Scientist: The target is a DUF5081 domain-containing protein from Bacillales.

Target sequence: MVTTSNDTFNVPELYLMAAAFKGNTLFGIPDKQTYQLKGSAIFEEAHHRLIGKGILSTEGKLTKNGAVIISVLKEYYSSKKFVRINHLMFAFRDEKAEELIILAEMEEQKAYKLHVVAKPIILKMLSDKLPLILREPDESEKGFLKKELTSEEKKSIQSFQPSDQSINFERFQLNESKKEATNPEYYQQWLIFEKDEKLMMVDTVQKEYYHASQYWFLKILFDELDFPYKEGTVV

Starting binder: MRRRWRRRRGGFESEEDIREAYEYFLDEAEEIEEEVRETGEYEEYLEELEELAGGLDPEEIERLVFRVFRRYFGIRR

The two are predicted to dock like this:
Amino acid sequence: MVTTSNDTFNVPELYLMAAAFKGNTLFGIPDKQTYQLKGSAIFEEAHHRLIGKGILSTEGKLTKNGAVIISVLKEYYSSKKFVRINHLMFAFRDEKAEELIILAEMEEQKAYKLHVVAKPIILKMLSDKLPLILREPDESEKGFLKKELTSEEKKSIQSFQPSDQSINFERFQLNESKKEATNPEYYQQWLIFEKDEKLMMVDTVQKEYYHASQYWFLKILFDELDFPYKEGTVV
Amino acid sequence: MRRRWRRRRGGFESEEDIREAYEYFLDEAEEIEEEVRETGEYEEYLEELEELAGGLDPEEIERLVFRVFRRYFGIRR
């Protein structure tokens, strides 16, 4: 269920709202410093826009609606894990595991929407927009999870031109003590695409190239978005 | 009332498990949408969901993905 305002916020507006909980960084958004260097007028204009959106009153005080939205933004900020799928950034809630917080990029690096969405709706939405999720596996895929590409196969994908059907999948685990992009327990990135009728998944951290089964792809998707399985399969 | 989600117990064991989970989630999504229809807010719901899912136009999504792919395949010069 979609439960938050359908307003679009630009980067200065998001950081003004985050100031309410002393947030200086937001996952998936350009650094606040980029906008601070442009002078105070940008944040003054953002303040005015938040008044127009009813986040702030005309006196500049927080409204009840603004408090709800900022509370969701605080949950996003405080998440211990993030998953990015193309323009969608997912954060996790502590007490409502059936929902995820989505920060959606509406204009590249400029404007965003913040929503709370039920996990089944997220799967439906992703399936509707990302054909690879609905891809029908070849029969041979029942025999493997993943296979490393040969050197020749790796060369063939260097000329690949991705499309809007290709997937950039990232996961950040912020409760890891060693927060380096080279640490796969902290950061994982998969580039997912189809070439020559084969599902390809590239691990950019380990620099490994795979011919993947649909099963392995969906397992990663479900595991990383923390989708529960149905309990009644025990016999 | 309808039973809700169970916590995951170590992930999926087989292809059949993941297929069952996928079908279960789609059934859950339909039930949620039916509840939304009963509220009279279904058209607003659909508009919001479509905007969320289509946040960047196809060319912008392609550029985003291509930028990432170029970084990791990038010996074309």
């Amino acid at each position: 269920m979609v439960t938050t305002s359908n307003d679009t916020f630009n980067v200065p507006e998001l950081y003004l709202m985050a100031a309410a909980f002393k947030g200086n960084t937001l996952f998936g958004i350009p650094d606040k410093q980029t906008y601070q260097l442009k002078g105070s007028a940008i944040f003054e204009e953002a303040h005015h826009r938040l008044i127009g959106k009813g986040i702030l009153s005309t006196e500049g005080k927080l409204t009840k609606n603004g408090a709800v939205i900022i509370s969701v933004l605080k949950e996003y900020y405080s998440s211990k894990k993030f998953v990015r799928i193309n323009h969608l950034m997912f954060a996790f809630r502590d007490e409502k595991a059936e929902e995820l917080i989505i920060l959606a990029e509406m204009e590249e690096q400029k404007a965003y929407k913040l929503h709370v969405v039920a996990k089944p709706i997220i799967l439906k939405m992703l399936s509707d927009k990302l054909p690879l999720i609905l891809r029908e596996p070849d029969e041979s895929e029942k025999g493997f999870l993943k296979k490393e590409l040969t050197s020749e196969e790796k060369k063939s994908i260097q000329s690949f031109q991705p499309s809007d059907q290709s997937i950039n999948f990232e996961r950040f685990q912020l409760n890891e003590s060693k927060k380096e992009a080279t640490n796969p327990e902290y950061y994982q990135q998969w580039l997912i695409f189809e070439k020559d009728e084969k599902l390809m998944m590239v691990d950019t951290v380990q620099k490994e190239y795979y011919h993947a089964s649909q099963y392995w792809f969906l397992k990663i998707l479900f595991d990383e978005l923390d989708f529960p399985y149905k309990e009644g399969t025990v016999v | 009332m309808r039973r809700r989600w169970r916590r995951r117990r170590g992930g999926f064991e087989s292809e059949e498990d993941i297929r069952e989970a996928y079908e279960y989630f789609l059934d859950e999504a339909e039930e949620i949408e039916e509840e939304v229809r009963e509220t009279g807010e279904y058209e607003e719901y659909l508009e919001e969901l479509e905007e969320l899912a289509g946040g960047l136009d196809p060319e912008e999504i392609e550029r985003l993905v291509f930028r990432v792919f170029r970084r990791y395949f990038g010996i074309r010069r």

Colleague: All structures and outcomes here are computed predictions rather than measurements, and real binding may differ.

Scientist: What does E33→T do? In the binder's first helix, E33 forms a salt bridge with target K124.

Colleague: Predicted affinity is lower, and the mutant cannot be placed reliably on the target. Short, neutral threonine probably cannot replace the charge pairing. The starting design remains the running best.

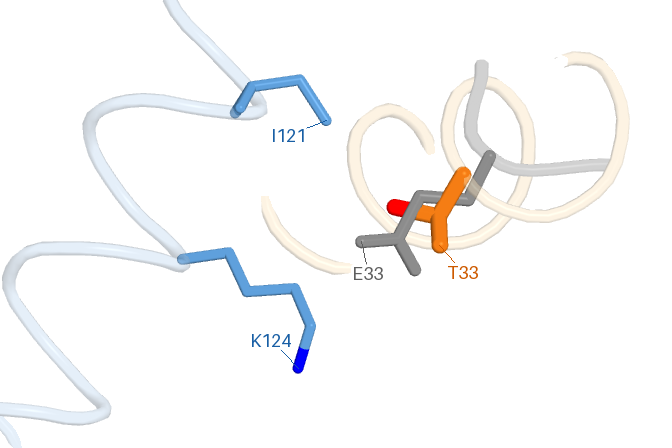
E33→T beside target I121 and K124, with the old side chain gray, the new one orange and target residues blue. Dashes in these pictures mark polar contacts in a single prediction; the discussion ignores those that don't recur across predictions.

Scientist: And I18→K/E50→K? Binder I18 rests against target Y215, L218 and K219, while E50 pairs with target K129.

Colleague: Predicted affinity is far lower, with no dependable binding geometry. Each lysine could be repelled by a target lysine, and one also replaces a hydrophobic contact, but their effects cannot be separated.

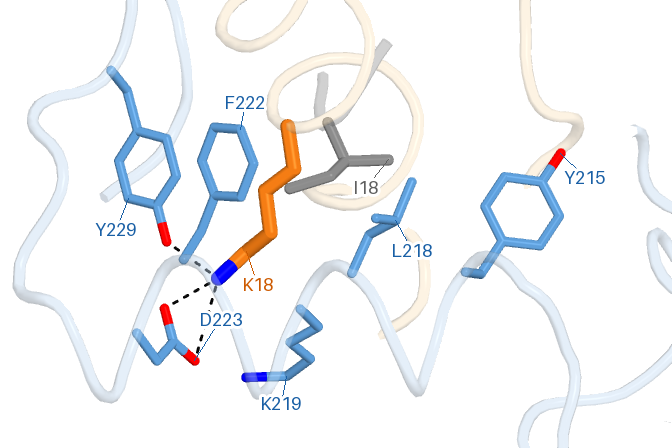
I18→K with target Y215, L218, K219 and F222.

Scientist: What about V36→L? That first-helix valine has no consistent contact with the target.

Colleague: This mutant has higher predicted affinity and becomes the running best. Leucine reaches target M1, so its extra length probably extends the hydrophobic interface.

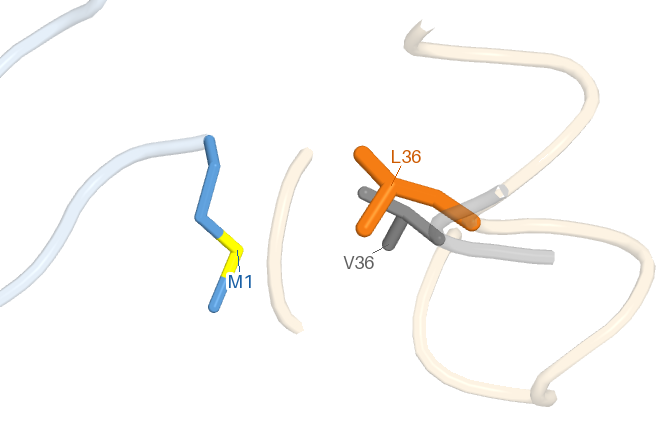
V36→L beside target M1.

Scientist: Suppose we add A21→L/L64→I. Binder A21 touches target F222, and L64, in the third helix, touches target N168.

Colleague: Predicted affinity is higher, and both mutations carry forward. L21 meets target F227, P228 and Y229, I64 meets target L191, and binder G55 gains a backbone hydrogen bond with target H87. Leucine may fill the aromatic patch better than alanine, though neither mutation can take sole credit.

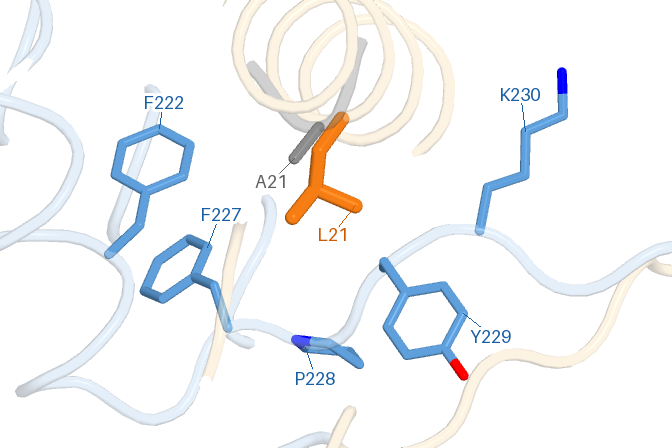
A21→L among target F222, F227, P228 and Y229.

Scientist: How does E62→R fare? This third-helix glutamate lies against target P162.

Colleague: It gives much lower predicted affinity. Arginine contacts target D164 instead, and the bond between binder G55 and target H87 disappears. The new charge looks compatible with aspartate, so the cost may come from rearrangement elsewhere.

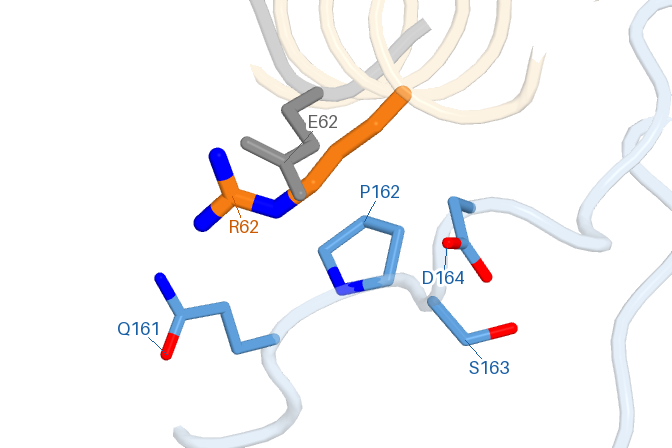
E62→R near target P162 and D164, with the old binder laid onto the new pose.

Scientist: And F25→W? From the first helix, F25 contacts target P120, L123, F227 and P228.

Colleague: Predicted affinity is lower. Tryptophan keeps the same partners, so those alone don't explain it. Its bulk may disturb the fit, since binder Y24 loses contact with target K230.

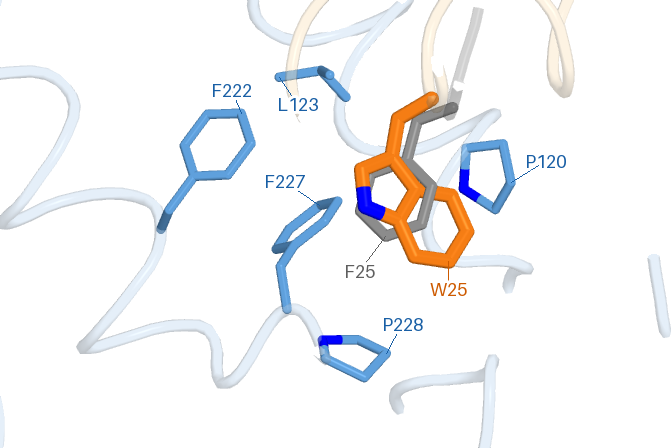
F25→W among target P120, L123, F227 and P228.

Scientist: What happens with F25→T/G55→D? F25 occupies that same patch, and G55, in a binder loop, bonds to the backbone of target H87.

Colleague: Predicted affinity is far lower. The binder shifts, T25 keeps only target P120 and L123, and D55 has no stable partner. Neighbouring binder L56 loses contacts too. Aspartate may not suit a backbone shape that glycine allows, but it is not tested alone.

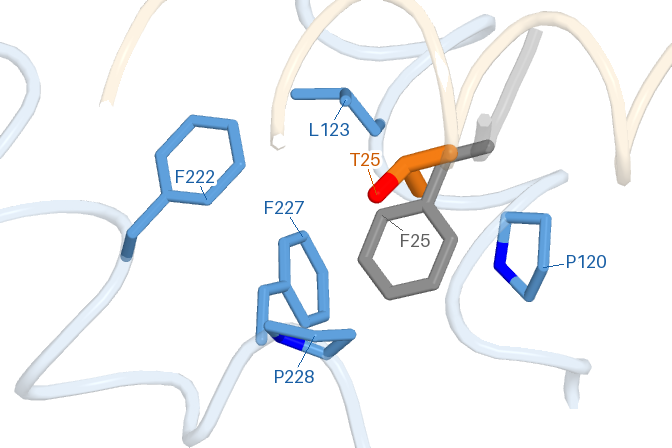
F25→T with target P120, L123, F222, F227 and P228.

Scientist: How about M1→K/E28→R? The binder's M1 grazes target V234, and E28 leans on target P120.

Colleague: The pair has lower predicted affinity. K1 only brushes target E231, and R28 still meets target P120. Farther away, binder L56 loses its backbone hydrogen bond to target N86, which may contribute, but the local contacts offer no clear cause.

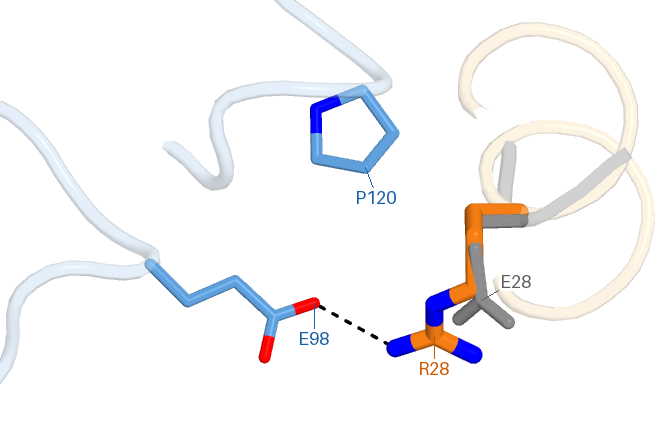
E28→R near target E98 and P120.

Scientist: And F25→T/V68→P? F25 still contacts target P120, L123, F227 and P228, while third-helix V68 touches target L191 and T204.

Colleague: Predicted affinity is higher, making this the running best. The binder repositions, with T25 against target P120, L123 and F227, and P68 against target N168. Binder R7 gains a salt bridge to target D223, and L52 regains a backbone hydrogen bond to target H87. Proline usually disrupts helices, but here it may help reseat this one. Since F25→T fares so differently with its two partners, threonine itself cannot be called an improvement.

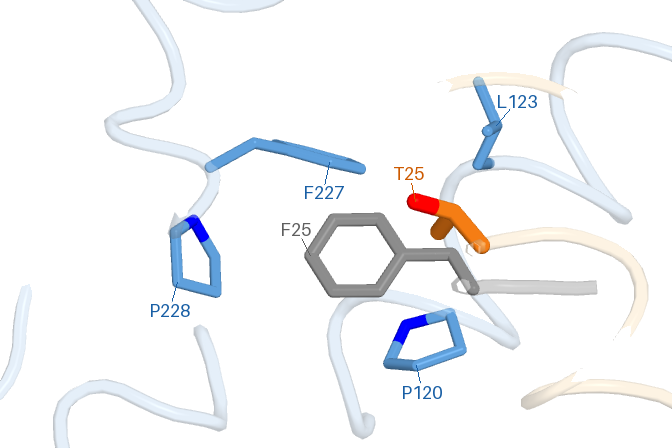
F25→T beside target P120, L123, F227 and P228.

Scientist: From there, what does A53→F do? That second-helix alanine touches target M125.

Colleague: Predicted affinity is about the same, so alanine stays. Phenylalanine reaches target L88, I102, I122, M125 and L126, but binder L52 loses target L88 and M125. The ring may simply take over its neighbour's hydrophobic role.

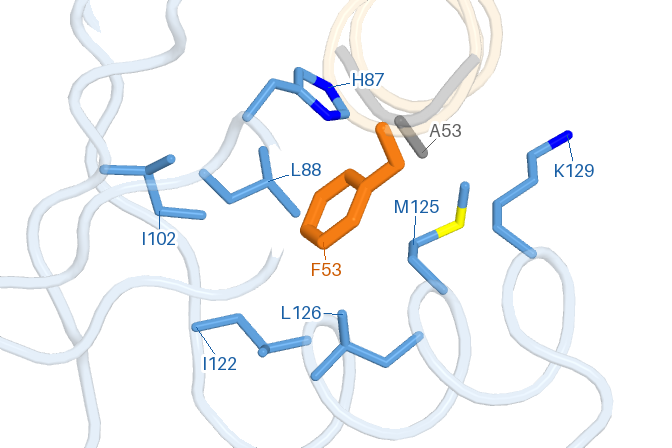
A53→F among target L88, I102, I122, M125 and L126.

Scientist: And D17→E, at a first-helix position with no lasting target contact?

Colleague: There is little change in predicted affinity, and it is not kept. Glutamate finds no regular partner either, and preserving the charge probably leaves the interface much as it was.

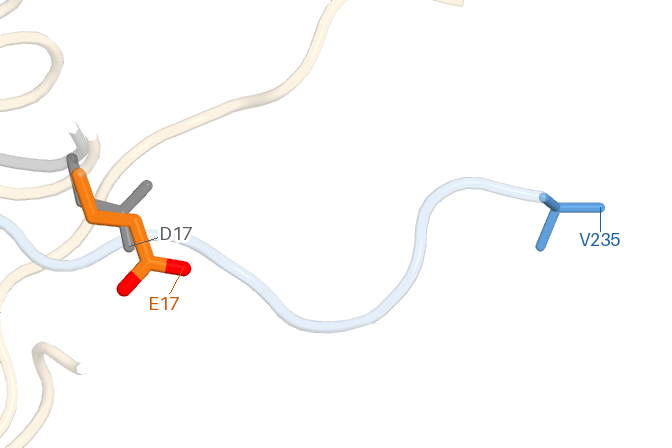
D17→E with target V235.

Scientist: What about W5→Y/I64→M? Binder loop residue W5 lies along target P228, Y229 and K230, and I64 now contacts target H87, E105 and E108.

Colleague: Predicted affinity comes out lower. Methionine keeps isoleucine's partners, whereas tyrosine only skims target E231, and binder R7 loses its salt bridge to target D223. Losing tryptophan's broad ring is a plausible cause, though the mutations are not separated.

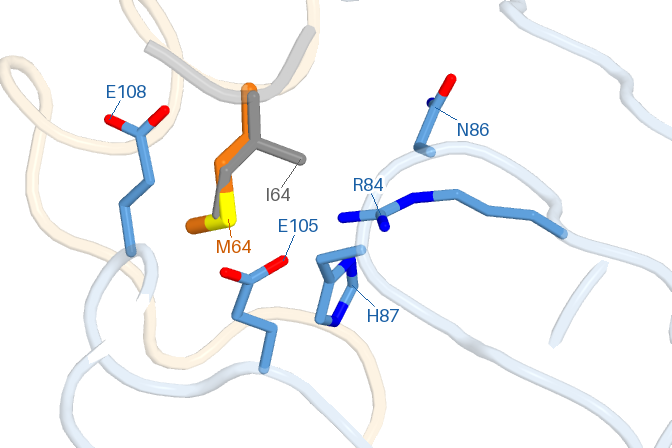
I64→M near target H87, E105 and E108.

Scientist: How does L21→V/L56→A compare? L21 touches target F222 and Y229, and loop residue L56 touches target H87 and M106.

Colleague: It is roughly level in predicted affinity, so the running best stands. Valine keeps both aromatic partners and adds target P228, while alanine makes no persistent contact. The L56 side chain may be dispensable, or other changes may offset its loss.

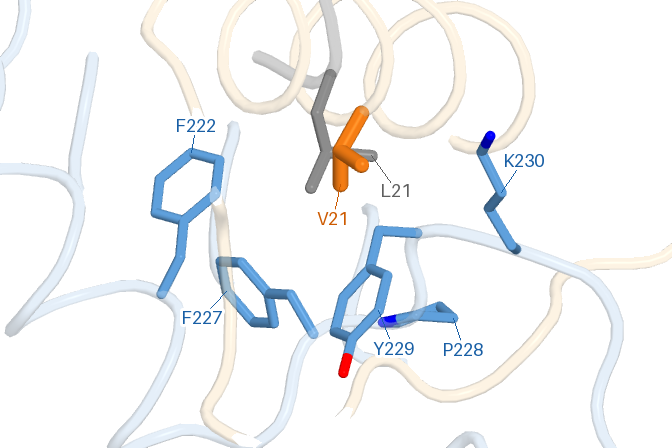
L21→V among target F222, F227, P228 and Y229.

Scientist: And S14→T/L21→V? Binder loop residue S14 lightly brushes target Y215, and L21 sits against target F222 and Y229.

Colleague: Predicted affinity hardly moves, and neither mutation is kept. Both new residues retain the old contacts, which suggests these sites tolerate similar side chains.

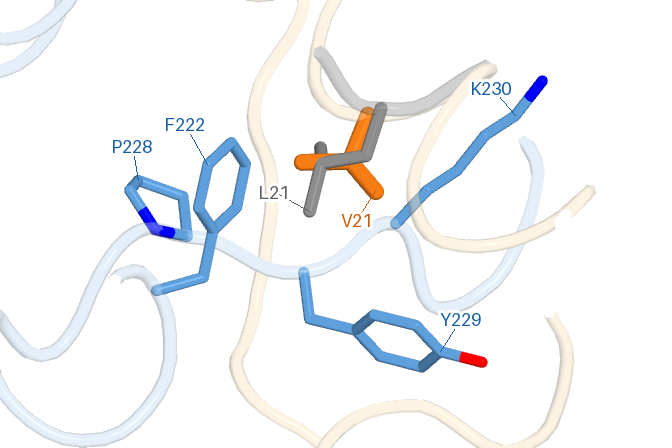
L21→V beside target F222, P228, Y229 and K230.

Scientist: What does E62→R do in this running best, where E62 has no regular target partner?

Colleague: Predicted affinity is again far lower. Arginine hydrogen-bonds to target Q161 and touches target P162, but the binder shifts, losing contacts that include the backbone hydrogen bond from its F12 to target Y215. In both backgrounds, arginine seems to gain a local contact at the expense of the wider fit.

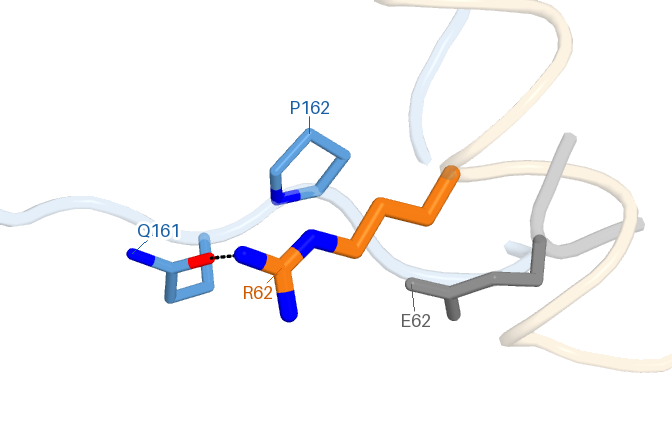
E62→R beside target Q161 and P162.

Scientist: Which design is best overall?

Colleague: The one carrying A21→L/F25→T/V36→L/L64→I/V68→P. Its predicted affinity is far higher than the starting design's, and its interface is modelled with confidence.

Final binder: MRRRWRRRRGGFESEEDIRELYEYTLDEAEEIEEELRETGEYEEYLEELEELAGGLDPEEIERIVFRPFRRYFGIRR

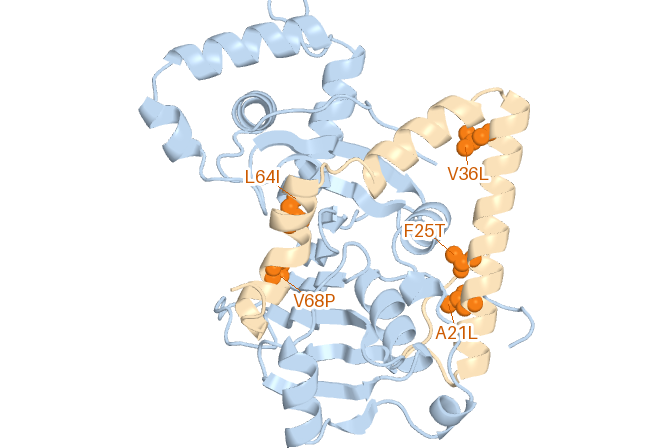
The final complex, with the target pale blue, the binder pale orange and side chains that differ from the start as orange spheres.

Scientist: So what does this target want from a binder?

Colleague: The predictions favor hydrophobic contact from all three binder helices. In the first, I18, L21 and Y22 cover the target surface around Y215, L218, F222 and L123. In the second, L49 and L52 meet target M125. In the third, aromatic F69, Y72 and F73 cover the region around target L191 and F193. Many of these are never mutated, so their roles rest on modelled contacts.

Around that core, the favored binder keeps tryptophan at 5, glutamate at 33 opposite target K124, leucine at 36 and glycine at 55. Position 21 appears to accept leucine or valine, and threonine at 25 is favored together with proline at 68. The predictions argue against arginine at 62, tryptophan at 25 and lysines at 18 and 50 together. They also give little reason to add bulk, as at 53, where a neighbour already covers part of the surface.